# Fitting a nanobody to an aromatic loop and its neighbouring helix

A protein surface that mixes aromatic, aliphatic and charged side chains poses an awkward problem: a binder has to cover the greasy parts without stranding polar groups away from water. The surface here belonged to a DUF5519 family protein from Hyphomicrobiales, and the binder was a nanobody. All structures and binding outcomes below were computed by a model, and none was measured experimentally.

Target sequence, possibly one domain of the protein: MKSESRFGRSITEEVRSWFGVTVTISRRGETLFMVNRREIGCLYGDSVALFRFDPALRTQLLLAGRVADHPLYPRGSGPAVRRMISETDARDVVRLIWVNYESAIAGFNRRAELAAMPVLAERMVAN

Starting nanobody: EVQLQASGGGLVQAGGSLRLSCAASGRSLSDDTVAWFRQAPGKEREFVTAIIWSGGITSYTDSVKGRFTISRDNAKNTVYLEMNSLKPEDTAVYYCATAERVKSYKGMLTSDKTYWGQGTQVTVSS

The two are predicted to dock like this:
């Protein structure tokens, strides 16, 4: 295929290999990466990645220049955006997806541990 | 000194069930991804299923989905594989493997920090 996306295909091949990840295509043609029904990243075309992060992490990533506000949303709201013009951008998109992957995993770990230890159900375990 | 003891294999008829166990000593499995691989004669070792280091997320190769279930008991430092509706093509030596926080089966196969069990034979007769 002569016209295949350079960054989108590479990112998708890497991320789909991670345990528990499924890939779906939205009605708008976006590539959605999912772990147990939680979206961990989204690709729009070959040049834009979209993320939802907890507010503190979003602010940290904005200050570090790793993401930007979405132009169609009020500042500080909506998905965080990473544009990809180089391989460095694409590698960082994979790292940003991994941040959400680890967050999703940590949430599952806490629920699984609480279910397995009812006597100590209020103990929290961070990953 | 890390050891993985895989057990529970045997001969069963098609449609039957087996439960494999992988008990670890010398290392806690609680921060590891634990996986089962299998190898039939003349074939390469292939991924079957994994349970990641947090214990809540599992992954299965397509040919076993809905028939196999992986689970973890951290108190016993043991991972189980329940195999139901067994087919002759499931015949293989089944190996358990563990590695700290590995996110893909290819990472487990290529890392020299992956610990492997000795394997247990599963034979499914038609």
């Amino acid at each position: 295929m002569k016209s295949e996306s350079r960054f989108g295909r590479s990112i998708t091949e890497e991320v789909r290999s991670w345990f528990g990840v499924t890939v779906t295509i939205s009605r708008r043609g976006e590539t959605l990466f999912m772990v147990n029904r939680r979206e961990i990243g989204c690709l729009y075309g070959d040049s834009v990645a979209l993320f939802r992060f907890d507010p503190a992490l979003r602010t940290q990533l904005l200050l570090a220049g790793r993401v930007a506000d979405h132009p169609l949303y009020p500042r500080g709201s909506g998905p965080a955006v990473r544009r990809m013009i180089s391989e460095t951008d694409a590698r960082d998109v994979v790292r940003l997806i991994w941040v959400n992957y680890e967050s999703a995993i940590a949430g599952f770990n806490r629920r699984a541990e609480l279910a397995a230890m009812p006597v100590l159900a209020e103990r929290m375990v961070a990953n | 000194e890390v050891q993985l003891q895989a057990s529970g294999g045997g001969l069963v008829q098609a449609g039957g069930s087996l439960r494999l166990s992988c008990a670890a000593s010398g290392r806690s499995l609680s921060d590891d991804t634990v996986a089962w691989f299998r190898q039939a004669p003349g074939k390469e070792r292939e991924f079957v299923t994994a349970i990641i280091w947090s214990g809540g997320i599992t992954s299965y190769t397509d040919s076993v989905k809905g028939r196999f279930t992986i689970s973890r008991d951290n108190a016993k430092n043991t991972v189980y594989l329940e195999m139901n509706s067994l087919k002759p093509e499931d015949t293989a030596v089944y190996y358990c493997a563990t590695a700290e926080r590995v996110k893909s089966y290819k990472g487990m196969l290529t890392s020299d920090k992956t610990y492997w069990g000795q394997g247990t034979q599963v034979t499914v007769s038609s």

Residues are numbered sequentially along each chain, not by an antibody scheme. Each design was made from, and compared with, the best one so far, called the parent.

## The rim around target F19

In the starting model, binder T33, F47, A50, I52, S59 and Y105 surrounded target F19. CDR2 rested on target I105, while K103 in CDR3 lay against target W18 and W98 and made a main-chain hydrogen bond with F19.

The first design, I52→W/R101→H/K103→L, was predicted to bind more weakly. The model could not place it reliably, so its contacts were unknown. Tryptophan may have been too bulky for the space between target F19 and I105.

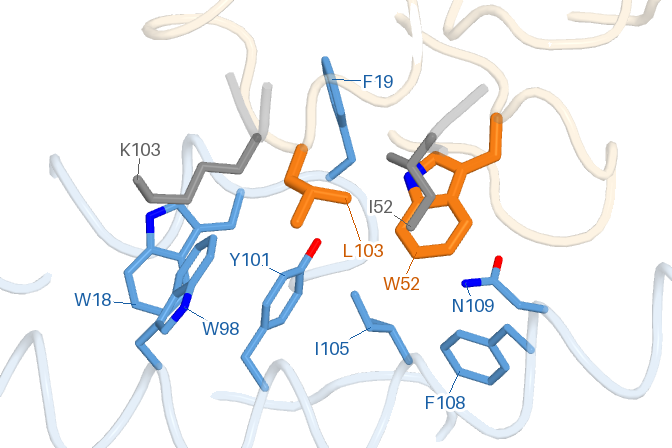
K103→L and I52→W near target W18, F19, W98 and I105, with old side chains gray, new ones orange and target residues blue. Each close-up shows one of several predicted models, with close polar atoms joined by dashes; a bond that most other predictions lack is treated as absent in the text.

A50→Y/I52→L/W53→I gave a large predicted loss, again without a dependable pose. The small binder A50 had sat directly against target F19, where a tyrosine could plausibly have crowded the ring.

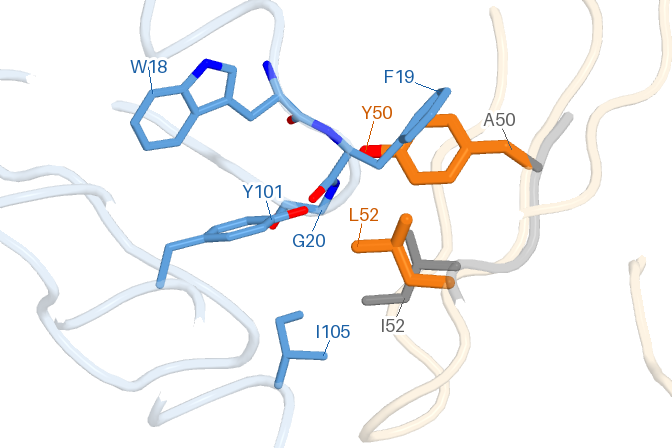
I52→L and A50→Y, laid onto the parent's pose, beside target F19 and I105.

With I52→W/I57→L/T58→S/K103→F, predicted binding was greatly reduced. The edits replaced residues that had touched the target's loop at W18 and F19 and its helical face at W98 and I105. No trustworthy complex emerged to show which mattered, and the starting design remained the parent.

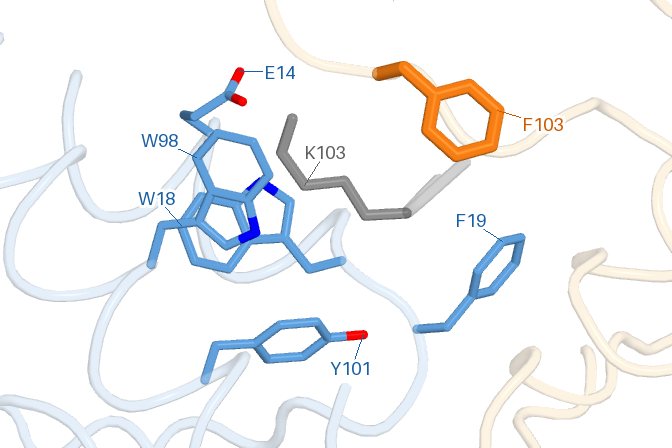
K103→F, laid onto the parent's pose, near target W18, F19 and W98.

## CDR2, CDR3 and the helix face

D31→R/G55→V/G107→M was predicted to bind much more tightly and became the parent. Neither glycine had offered much contact. In a shifted pose, binder V55 met target N36 and I105, M107 covered target W98, and M108 reached target F19, although W53 and S54 lost their packing.

The added hydrophobic surface seemed the likeliest explanation, since binder R31 only brought its positive charge near target R110. None of the edits was tested alone, however.

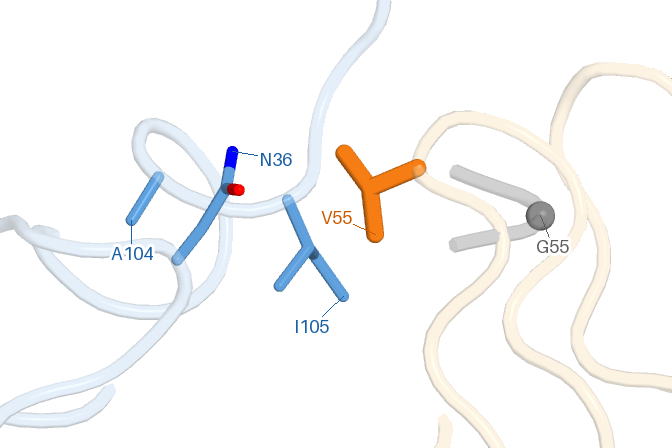
G55→V beside target N36, A104 and I105, with the old binder laid onto the new pose.

I52→F/V55→I/S59→Q made the modelled interaction much weaker, and the binder's position became uncertain. Every edit added bulk around target F19 or I105, suggesting an overfilled interface.

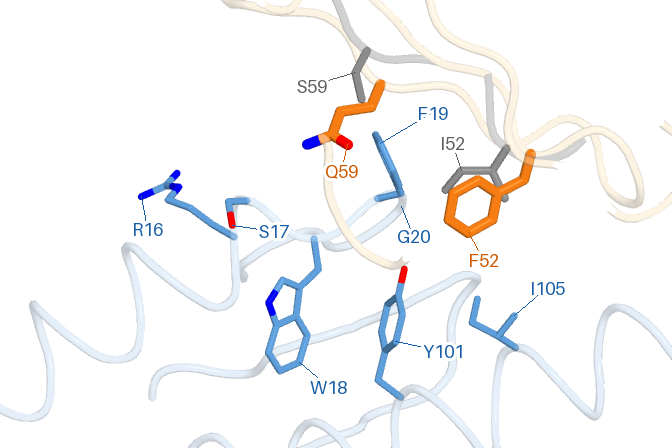
I52→F and S59→Q near target F19, G20 and I105.

I57→L/R101→G/K103→I/S104→T brought a large predicted loss. Binder L57 still touched target N36, but glycine removed the salt bridge from R101 to target E102. Binder I103 merely leaned on target F19, giving up the main-chain hydrogen bond and the lysine's contacts with W18, W98 and Y101. Binder T104 picked up both tryptophans, apparently without making up the difference.

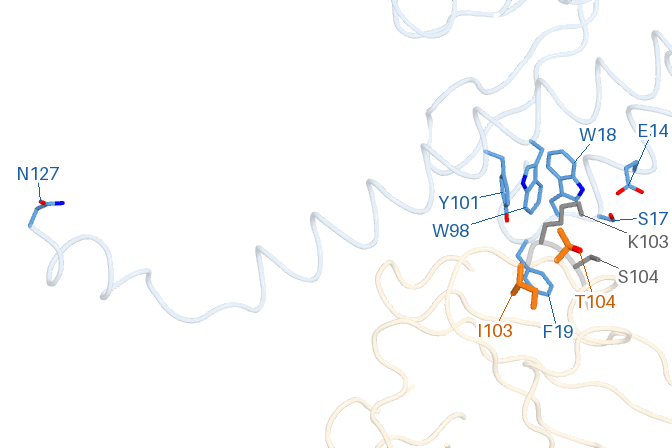
K103→I and S104→T near target W18, F19, W98 and Y101.

T33→P/I52→Q/V55→I was predicted to be very harmful. Binder P33 stayed against target F19, and I55 traded target N36 for F108 and N109. Binder Q52, however, only grazed target F19 and left I105, as might be expected of a polar amide between hydrophobic groups.

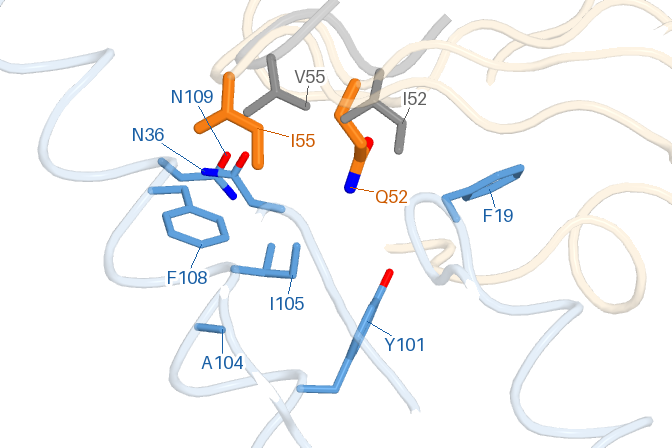
V55→I and I52→Q near target F19, I105, F108 and N109.

R31→H/I52→V/S59→Q/R101→N reduced predicted binding. Much of it looked benign: binder V52 kept the isoleucine's partners, Q59 settled against target F19, and positive charge was withdrawn from around target R110. The cost may have come from binder N101, which could not replace the salt bridge to target E102.

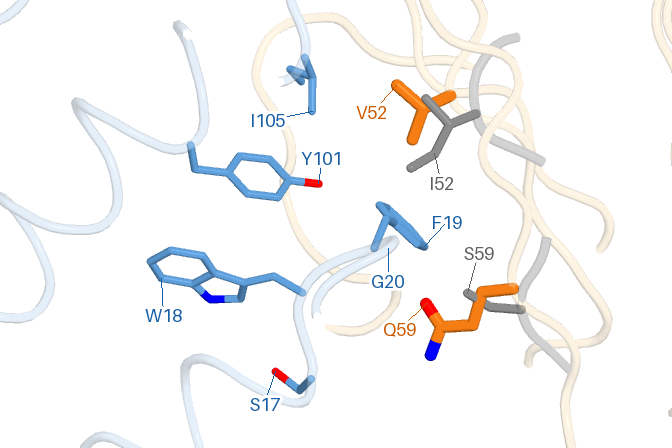
I52→V and S59→Q beside target F19, G20 and I105.

S28→T/I52→L/K103→Y/Y105→R improved predicted binding, and all these edits passed into the new parent. Binder Y103 kept the main-chain bond to target F19, lay against W98, Y101, E102 and I105, and hydrogen-bonded to E102. A ring with a polar tip appeared well suited to this aromatic patch with its acidic edge.

The other edits changed less. Binder L52 and R105 both still touched target F19, though L52 lacked the contact with I105, and T28 stayed outside the interface.

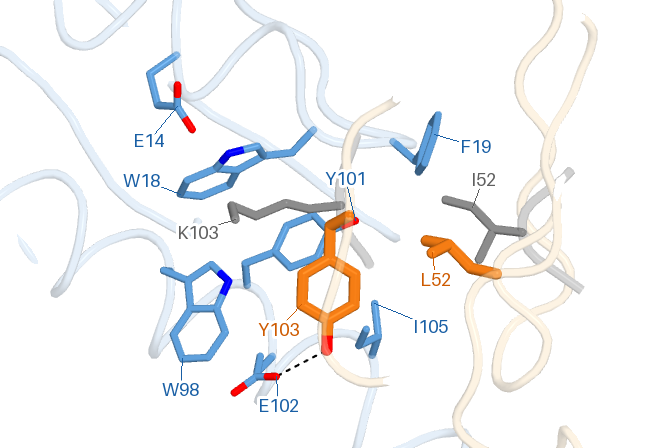
K103→Y and I52→L among target F19, W98, Y101, E102 and I105.

## The CDR2 turn and the patch at target E102

L52→Q/S54→N/V55→T was predicted to bind far more weakly. In the parent, binder S54 had hydrogen-bonded to the backbone of target I105. Now the pose shifted, N54 bonded to target N109 instead, T55 slid off target I105, and Q52 left target F19. New hydrogen bonds formed to the target's backbone at S17 and G20, but binder R101 and Y103 lost their polar links to E102.

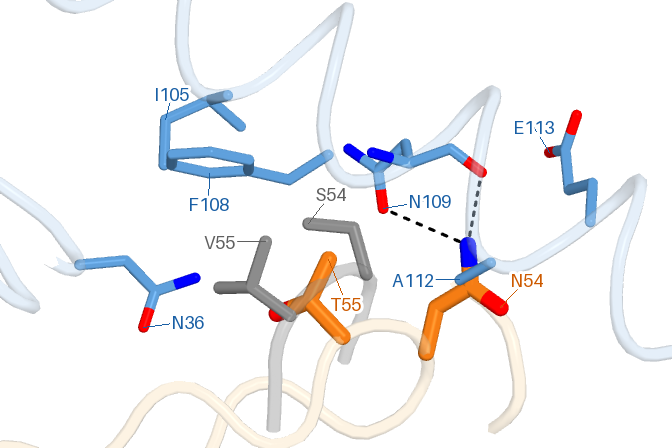
V55→T and S54→N near target I105, F108 and N109.

After L52→N/S59→A/Y103→T, the modelled interaction got much weaker, and no reliable arrangement was found. Each replaced residue had contacted target F19, so the substitutes probably left it poorly covered. Threonine also lacked the tyrosine's reach across the helix.

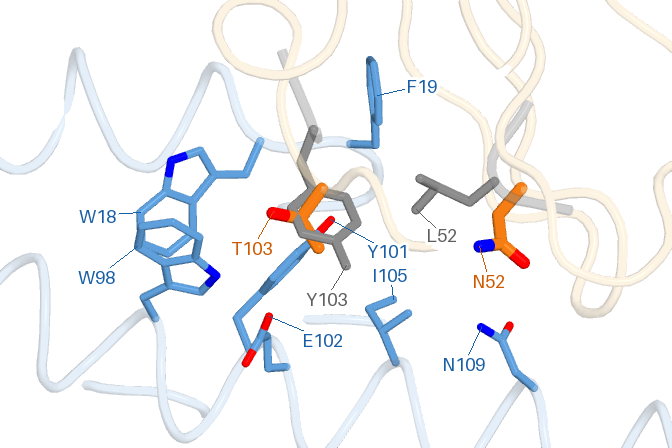
Y103→T and L52→N near target F19, W98, Y101 and E102.

S30→A/L52→Q/S54→G/I57→F produced a large predicted loss, which the contacts did not readily explain. Binder Q52 touched target F19 and hydrogen-bonded to Y101, while F57 spread over target G20, V35, N36 and I105. Burying an amide, or losing the hydrogen bond from binder S54, may have outweighed those additions.

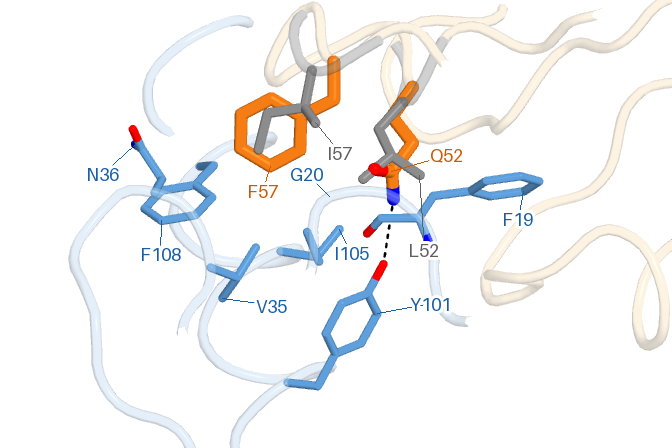
I57→F and L52→Q among target F19, V35, N36 and Y101.

S54→V/S59→V/R101→N sharply reduced predicted binding. Binder V59 still met target F19, but V54 touched target A106 in place of the serine's hydrogen bond. Binder N101 lost the salt bridge, and Y103 also let go of target E102, hinting that arginine and tyrosine held that glutamate together.

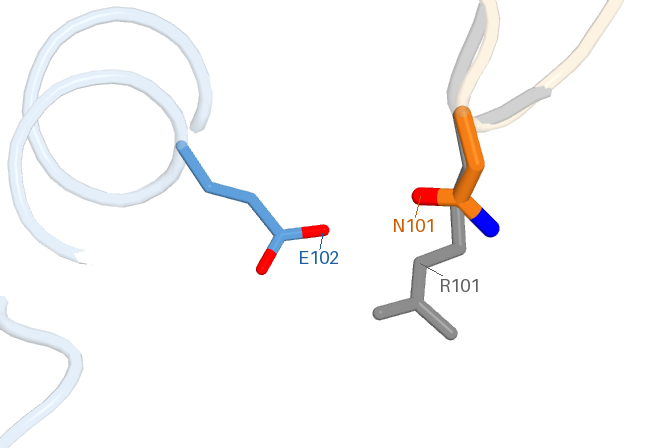
R101→N beside target E102, with the old binder laid onto the new pose.

S54→R/S59→K/Y103→I was predicted to be strongly harmful. Binder R54 and K59 remained in contact, but the hydrogen bond to target I105 disappeared. Binder I103 retained aromatic neighbours and the main-chain bond to target F19, yet reached neither E102 nor I105. Binder M108 also came away from F19.

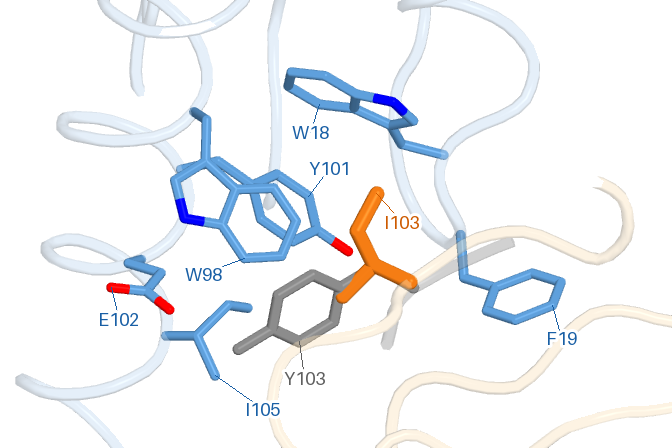
Y103→I among target W18, F19, W98, Y101 and E102.

S30→P/R31→Y/S54→E/Y103→F was predicted to bind more weakly. Neither new CDR1 residue engaged the target. In a shifted pose, binder F103 reproduced the tyrosine's packing without its hydrogen bond to target E102. That suggested a role for the hydroxyl, but E54 had also lost the bond to target I105, so the effects could not be separated.

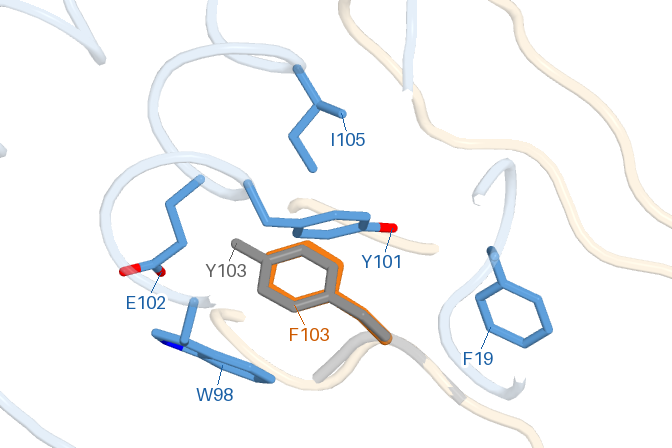
Y103→F near target F19, W98 and E102, with the old binder laid onto the new pose.

## CDR3 against the aromatic loop

V102→A/M108→L/K113→D gave a predicted gain and was kept. Binder L108 took over the methionine's contact with target F19, A102 just brushed that ring, and D113 made no lasting contact. Binder M107 now lay against target W18 and W98, while R101 left W98. The benefit may therefore have been indirect, through better seating of CDR3.

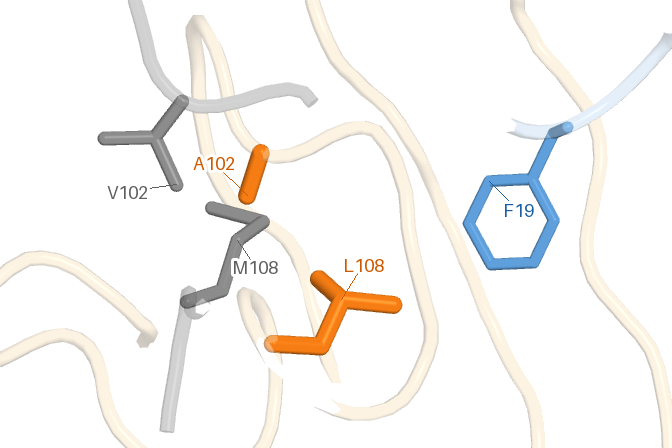
M108→L and V102→A beside target F19.

## The interface as a whole

That last design was the best overall, with a confidently modelled interface and much tighter predicted binding than the start. It carried S28→T/D31→R/I52→L/G55→V/V102→A/K103→Y/Y105→R/G107→M/M108→L/K113→D.

Final nanobody: EVQLQASGGGLVQAGGSLRLSCAASGRTLSRDTVAWFRQAPGKEREFVTAILWSVGITSYTDSVKGRFTISRDNAKNTVYLEMNSLKPEDTAVYYCATAERAYSRKMLLTSDDTYWGQGTQVTVSS

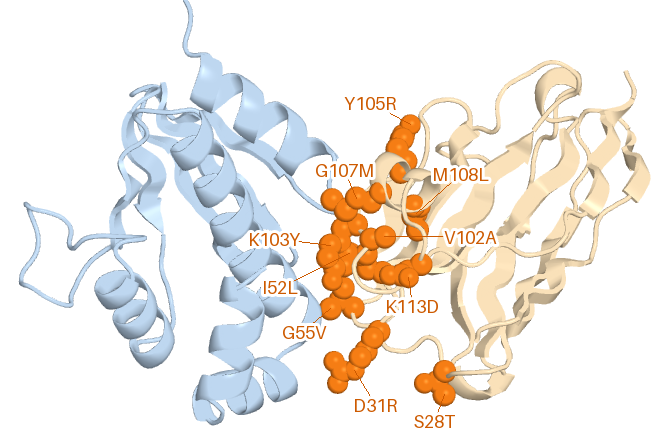
The final complex, with the target pale blue, the binder pale orange and side chains that differ from the start as orange spheres.

The predictions favored a snug enclosure for target F19, built from binder T33, F47, A50, L52, S59 and L108, with a medium aliphatic side chain at 52. Beside it, they favored hydrophobic cover from binder V55 on target I105 and from M107 on target W18 and W98. The preferred polar contacts came from binder R101 and Y103, both holding target E102, from the main chain at 103 bonding to target F19, and from a small hydroxyl side chain at 54 bonding to the backbone of target I105.

Because edits always came in groups, the cautions remained inferences. The predictions disfavored designs with an aromatic or amide side chain at binder position 52 or a bulky ring at 50, and those that gave up S54, R101 or Y103, even when new contacts formed elsewhere.